The starting design was a 126-residue nanobody, modelled with its long CDR3 loop lying along a strand of the target, a bacterial plasmid stabilization protein.

Target sequence: MYRIIIKKRAKKFIDKLPKQEKLRLVTAIEELPNGSDIKKMKGHDDLMRLRVGDYRVVYTVDNGELIVLVIDAGNRGEIYNRY

Starting nanobody sequence: QVQLQESGGGLVQAGGSLRLSCAASGRTEDDDVMGWYRQAPGKEREFVATINLGGSTNYADSVKGRFTISRDNAKNTVYLQMNSLKPEDTAVYYCAALNAVVLGPIPLPPNYMTYWGQGTQVTVSS

Here is the predicted structure of the unmutated complex.
Amino acid sequence: MYRIIIKKRAKKFIDKLPKQEKLRLVTAIEELPNGSDIKKMKGHDDLMRLRVGDYRVVYTVDNGELIVLVIDAGNRGEIYNRY
Amino acid sequence: QVQLQESGGGLVQAGGSLRLSCAASGRTEDDDVMGWYRQAPGKEREFVATINLGGSTNYADSVKGRFTISRDNAKNTVYLQMNSLKPEDTAVYYCAALNAVVLGPIPLPPNYMTYWGQGTQVTVSS
């Protein structure tokens, strides 16, 4: 029952993906905060990372308001360099 | 940069109607959700209604059936039709916008909204 807010940077990346990869990534995002390939990001308070193949999704979870805020998405190298 | 300008506030007798408008300038397709919030004296700003570009709406329970949010995308304008007004509807009404895509229910706490108008006073007299 979480609301999922997808910020501009993440939306831009997702919209550029091929149809099948976009579907795979969006399906995984819609399950947040649940999922199997989730880790806390080192050195970044409250940031979580979802892995979907070669893609990474950076997000936060507000359990009080039941909101997942998707801040960023990219390939693993892009996310590693930014975070 | 989005700028929001409210209009249509005023004094109205209980049971009456008022229509608020919010004109947006500088708006991009990234502004998916717009809405109305209100703040009565001594109280916290509270959610009233939201609408996305696709036309999905959500309302606070206290205004359901009385208020209608609508959108004219050609004019970049959002409206709040307020019917059957009560003295407890008295507040400053603020237009707000969120520069993000929202999946799921769209009523959001005020702190998640990115842009705010200056507000328009609505006063409902007995």

All structures and binding outcomes here were computed, not measured. Residues are numbered sequentially along each chain, not by an antibody convention.

The binder's Val101 and Leu103 formed backbone-to-backbone hydrogen bonds with the target's Ile6 and Ile4, respectively. Binder residues Leu98, Val102, Leu108 and Tyr112 gathered around the target's Ile5, while Pro109 and Tyr112 covered its Ile67. Charged target residues bordered this hydrophobic patch, among them Arg3, Lys7, Lys11, Asp62 and Glu65.

Once Leu103Phe was in the binder's CDR3, predicted affinity was lower than that of the starting design. Leucine had packed against the target's Ile4 and Ile6, whereas the phenylalanine variant could not be placed with confidence. A rigid aromatic ring may have been too bulky so close to the paired backbones.

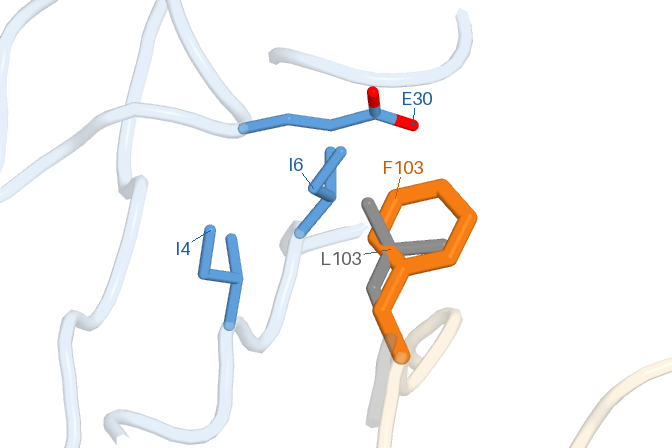
Leu103Phe is shown with the old side chain in gray, the new one in orange, and target residues Ile4, Ile6 and Glu30 in blue. Dashes in these pictures mark polar contacts in a single prediction; only those that persist from model to model count as bonds in the text.

Modelled affinity after Leu108Met, further along CDR3, stood below that of the starting design. Leucine had rested on the target's Ile5, and no reliable arrangement emerged with methionine. Both side chains are hydrophobic, so the loss suggested that leucine's compact, branched shape mattered too.

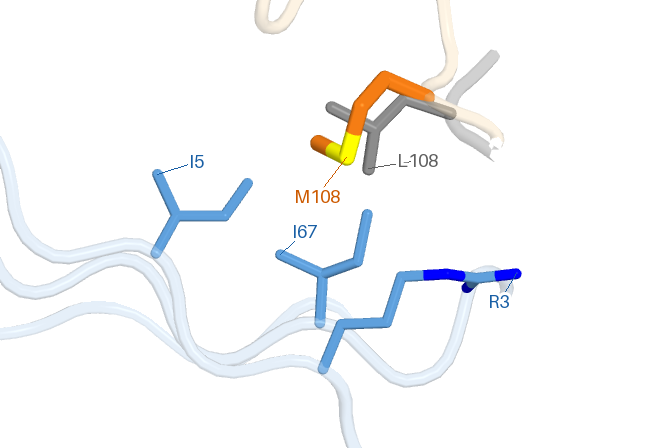
Leu108Met is shown with target residues Arg3, Ile5 and Ile67.

Taken on its own, the CDR3 edit Tyr112Leu appeared to disfavor binding in the prediction. Tyrosine had combined packing against the target's Ile5 and Ile67 with a hydrogen bond to its Asp62. The variant's pose was uncertain, but leucine has neither the ring nor the hydroxyl, and either loss could have contributed.

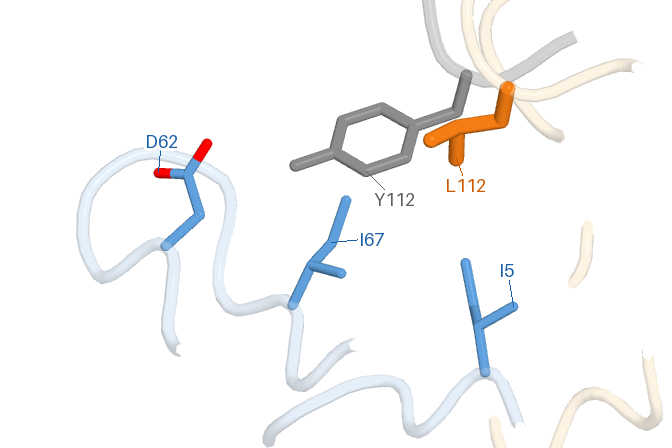
Tyr112Leu is shown with target residues Ile5, Asp62 and Ile67.

Ala100Leu, also in CDR3, was expected to weaken the complex, and the starting design remained the best so far. Alanine had sat against the target's Lys7; with leucine, the model settled on no dependable pose. There may have been little room for a larger side chain beside the backbone pairing.

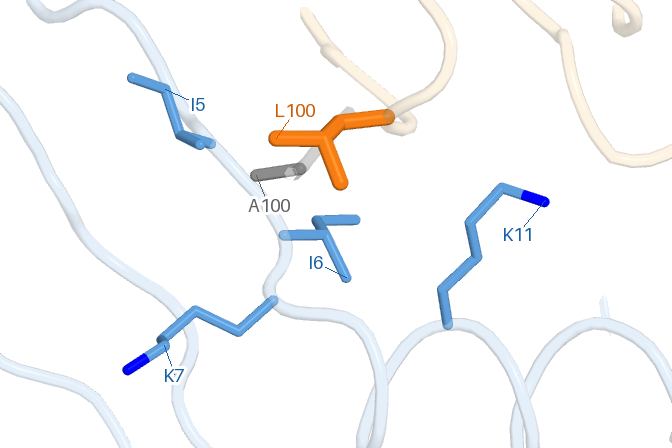
Ala100Leu is shown with target residues Ile5, Ile6, Lys7 and Lys11.

Per the model, Asn99Glu in CDR3 probably boosted affinity for the target. Asparagine had only grazed the target's Lys7 and Lys8, whereas glutamate formed a salt bridge with Lys8. Its extra reach and negative charge seemed to suit this lysine-rich edge of the site. The edit was carried forward, and this variant became the best design so far.

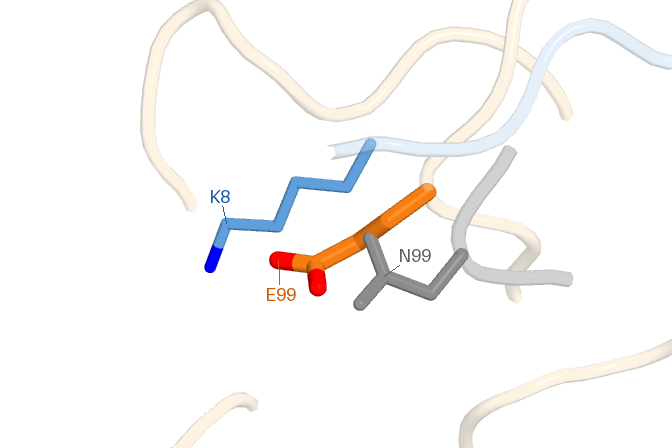
Asn99Glu is shown with target residue Lys8.

With Leu103Val added to that design, computed affinity fell. Leucine's packing on the target's Ile4 and Ile6 gave way to an unresolved pose. Valine is shorter and branches closer to the backbone, so it may not have reached the same surface. Together with the phenylalanine result, this pointed to a need for a particular shape.

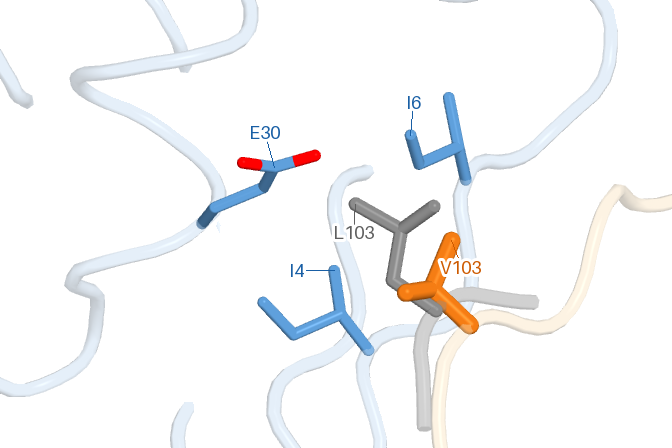
Leu103Val is shown with target residues Ile4, Ile6 and Glu30.

Predicted affinity after the CDR3 edit Pro109Arg stood far below that of the best design so far. Proline had lain against the target's Glu65 and Ile67. Although arginine can pair with glutamate, the model produced no trustworthy complex. Proline's ring restricts the backbone and offers a compact packing surface, properties that may have outweighed any charge attraction.

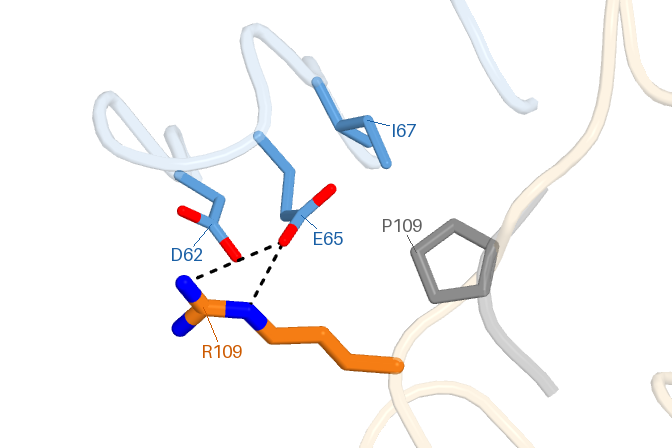
Pro109Arg is shown with target residues Asp62, Glu65 and Ile67.

By itself, Val101Ile in CDR3 appeared to disfavor modelled binding. Isoleucine kept valine's backbone hydrogen bond with the target's Ile6 and its contact with Lys11, and it added packing against Ile6. These contacts did not explain the decline, a reminder that touching more of the target need not improve a design.

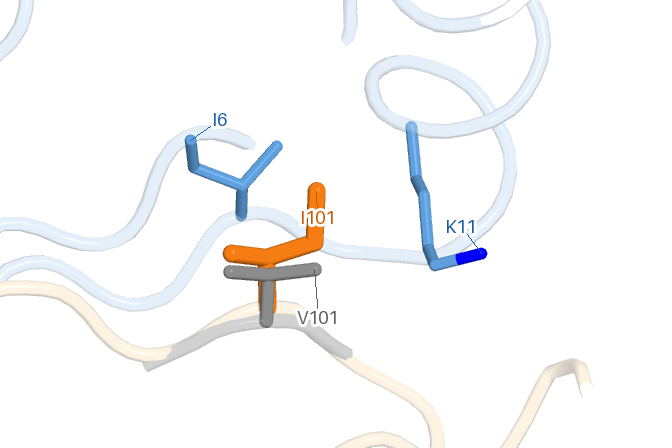
Val101Ile is shown with target residues Ile6 and Lys11.

At the same position, Val101Glu was expected to leave the strength of the complex about unchanged, and it was not kept. The backbone bond to the target's Ile6 and the packing on Lys11 both persisted. However, glutamate lay near the like charge of the target's Asp15, and the binder's Leu103 lost its packing on Ile4. Any attraction to Lys11 may have been offset by these costs.

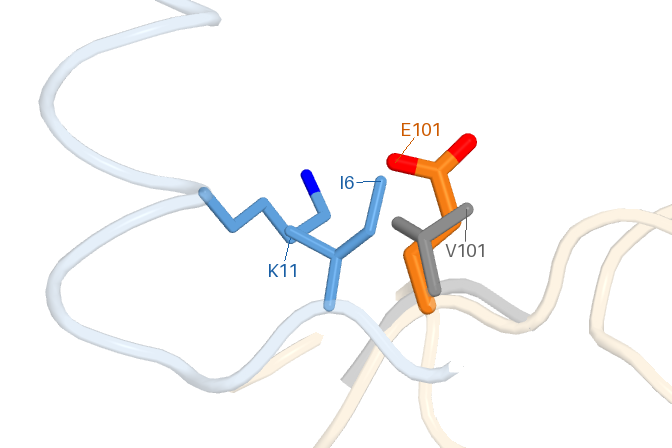
Val101Glu is shown with target residues Ile6 and Lys11.

According to the model, Leu103Thr probably lowered affinity by a large margin. Where leucine had covered the target's Ile4 and Ile6, threonine left the binder without a well-defined placement. Threonine resembles valine in shape but carries a hydroxyl, so it plausibly combined too short a reach with a poorer match to a hydrophobic surface.

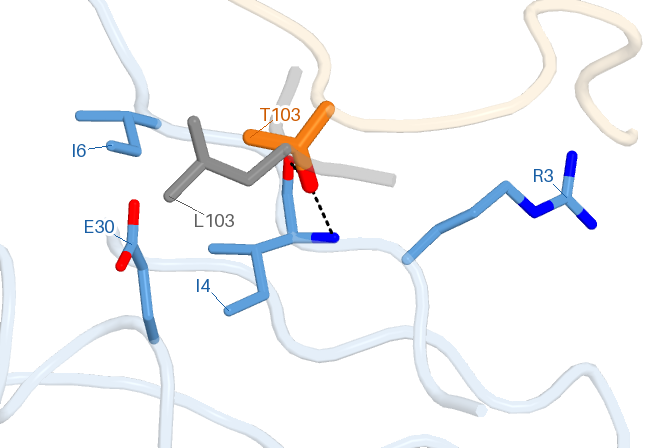
Leu103Thr is shown with target residues Arg3, Ile4, Ile6 and Glu30.

Once Leu108Trp was in the sequence, predicted affinity was far lower. Leucine had belonged to the cluster around the target's Ile5, and no convincing pose was found with tryptophan. Its large indole may have crowded that cluster. As with methionine, being hydrophobic was apparently not enough to stand in for leucine.

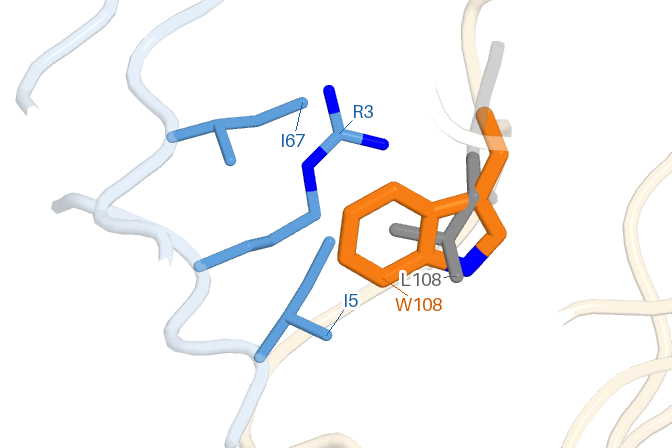
Leu108Trp is shown with target residues Arg3, Ile5 and Ile67.

Computed affinity after Thr57Pro, in CDR2, stood below that of the best design so far. Neither residue made a lasting contact with the target, so the interface offered no direct explanation. Proline removes a backbone hydrogen-bond donor and might have disturbed the nanobody's own structure.

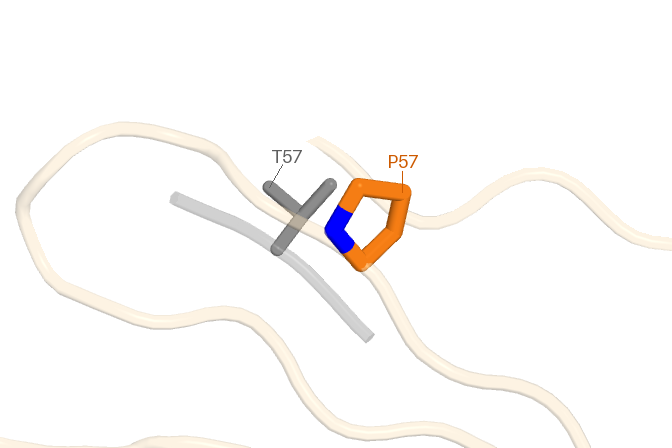
Thr57Pro is shown with no target residue close enough to be drawn.

Considered alone, Tyr112Met appeared to disfavor predicted binding strongly. In the best design so far, tyrosine touched the target's Ile5, Ile67 and Leu69 and hydrogen-bonded to Asp62. The contacts of methionine could not be reliably assigned. Like leucine, it offered neither a ring nor a hydroxyl, which supported the inference that this site suited tyrosine's combination of the two.

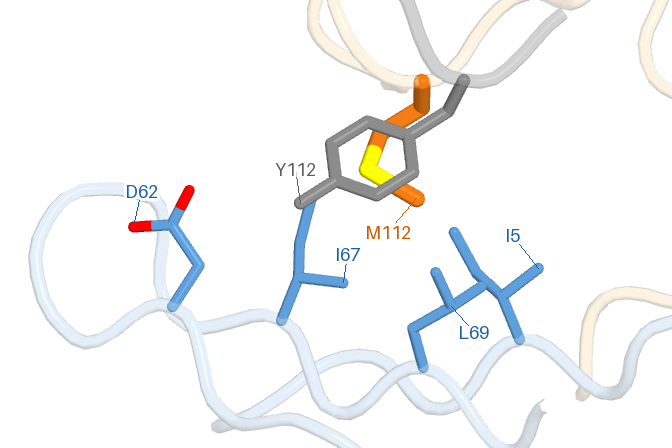
Tyr112Met is shown with target residues Ile5, Asp62, Ile67 and Leu69.

Pro109Lys was expected to weaken the complex greatly. Proline's fit against the target's Glu65 and Ile67 was again replaced by an uncertain pose. Lysine and arginine are both long, flexible and positive, and their shared outcome suggested that a nearby acid could not make up for losing proline's shape or rigidity.

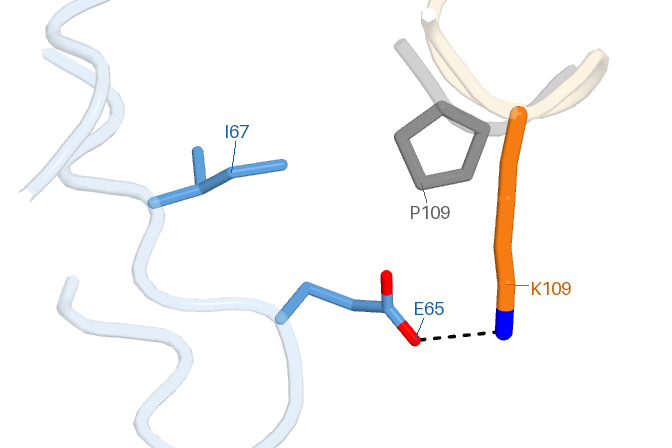
Pro109Lys is shown with target residues Glu65 and Ile67.

Per the model, Ile106Gly in CDR3 probably raised affinity by a large margin. Isoleucine had made no consistent contact with the target, whereas the backbone of glycine hydrogen-bonded to the target's Arg3. Glycine can adopt backbone angles that are unfavorable for isoleucine, and it may have let the loop turn toward the arginine. The edit joined Asn99Glu in the best design so far.

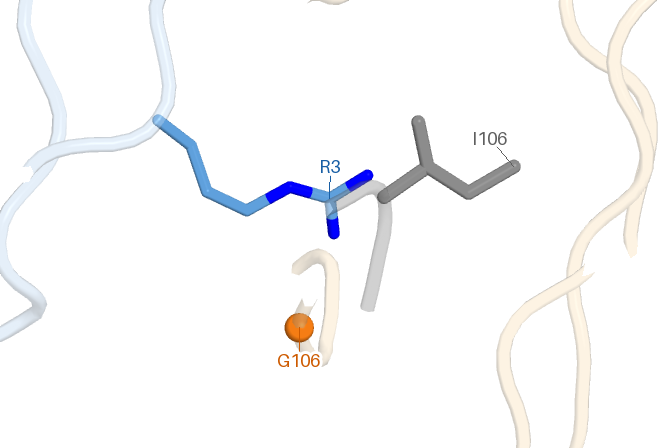
Ile106Gly is shown with target residue Arg3, the old binder laid onto the new pose.

Once Thr114Asp was added near the end of CDR3, predicted affinity was higher. Threonine had only brushed the target's Lys7, and aspartate formed a salt bridge with it. As at position 99, the likely benefit came from turning a marginal, neutral contact into a charge pair. This edit was also kept in the best design so far.

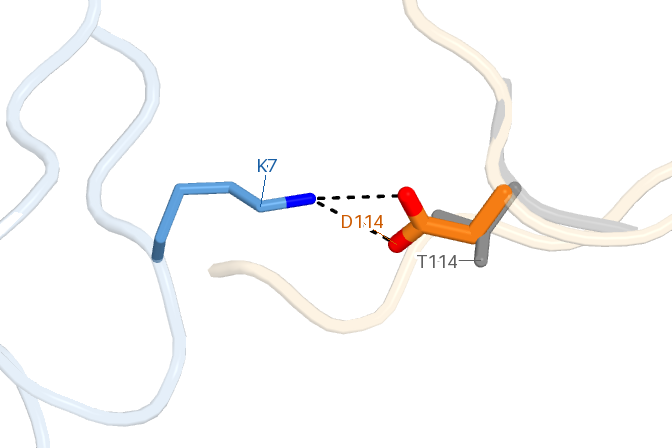
Thr114Asp is shown with target residue Lys7.

Modelled affinity after Val101Phe stood about level with that of the best design so far, and valine was retained. Phenylalanine preserved the backbone bond to the target's Ile6 and the contact with Lys11, while also packing on Ile6. The position seemed to have room for a ring, but as with isoleucine, the added packing brought no predicted gain.

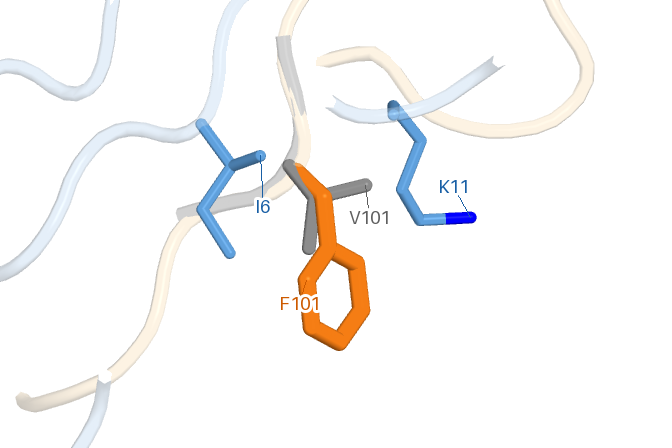
Val101Phe is shown with target residues Ile6 and Lys11.

Tried again, now alongside Gly106 and Asp114, Leu103Thr appeared to disfavor computed binding, though less severely than before. Leucine had packed on the target's Ile4 and paired with its backbone. Threonine kept the pairing, made a further hydrogen bond to the Ile4 backbone, and bonded to Arg3 through its own backbone, but the packing was gone. The polar contacts apparently did not repay that loss.

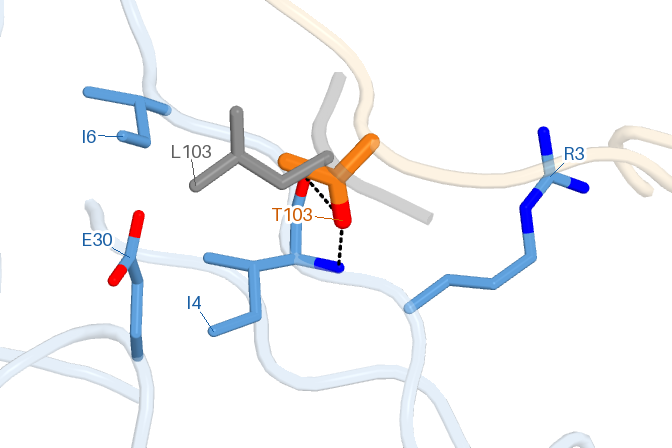
Leu103Thr is shown with target residues Arg3, Ile4, Ile6 and Glu30.

Asp32Glu, in CDR1, was expected to leave the complex about as strong as before, and it was not carried forward. Neither side chain engaged the target steadily. Lengthening an acid by one methylene group, with no change of charge, presumably made little difference there.

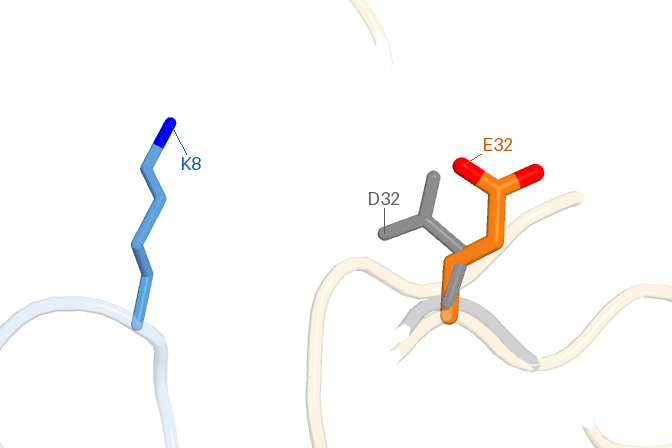
Asp32Glu is shown with target residue Lys8.

The best design overall carried Asn99Glu, Ile106Gly and Thr114Asp. It ranked far above the starting design in predicted binding, and its interface was modelled with confidence.

Final nanobody sequence: QVQLQESGGGLVQAGGSLRLSCAASGRTEDDDVMGWYRQAPGKEREFVATINLGGSTNYADSVKGRFTISRDNAKNTVYLQMNSLKPEDTAVYYCAALEAVVLGPGPLPPNYMDYWGQGTQVTVSS

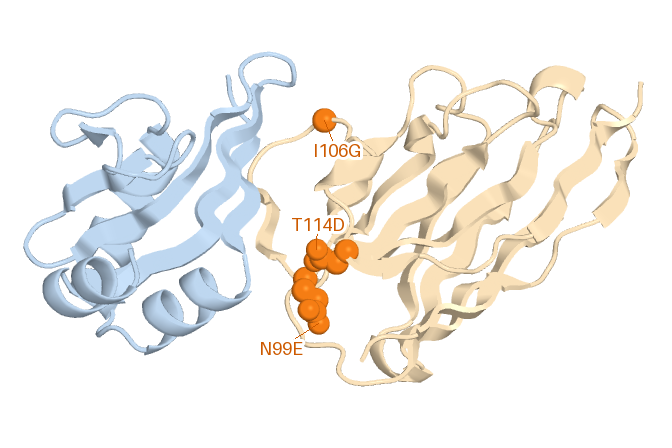
The whole final complex is shown with the target in pale blue, the binder in pale orange, and the side chains that differ from the start as orange spheres.

For this target, the predictions favored a CDR3 that paired its backbone at positions 101 and 103 with the target's Ile6 and Ile4 and closely covered Ile5 and Ile67. On the binder, leucine was preferred at 103 and 108, proline at 109, and tyrosine at 112, where it also reached the target's Asp62. Small alanine fared better than leucine at 100, and Val102 contributed packing but was never varied. Position 101 was more tolerant, accepting glutamate or phenylalanine without gain, though isoleucine fared worse.

Around that core, the predictions favored glycine at 106, in a stretch from Gly104 to Pro107 whose backbone hydrogen-bonded to the target's Arg3, and acidic side chains at 99 and 114. In the final model, Asp114 still paired with the target's Lys7, but the Glu99 salt bridge was no longer evident. Instead, Glu29 of the binder's CDR1 paired with the target's Lys8 and Lys12, and the binder's Asp31 with Lys11, despite lying near the target's Asp15. An acidic surface facing these lysines may therefore have mattered more than any fixed pairing.

The changes to avoid, by these predictions, were bulkier, shorter or polar replacements at 103, methionine or tryptophan at 108, long positive side chains at 109, nonaromatic hydrophobic ones at 112, and proline at 57. The favored binder kept its fitted hydrophobic core, offered backbone to the target's Arg3, and met the neighboring lysines with negative charge.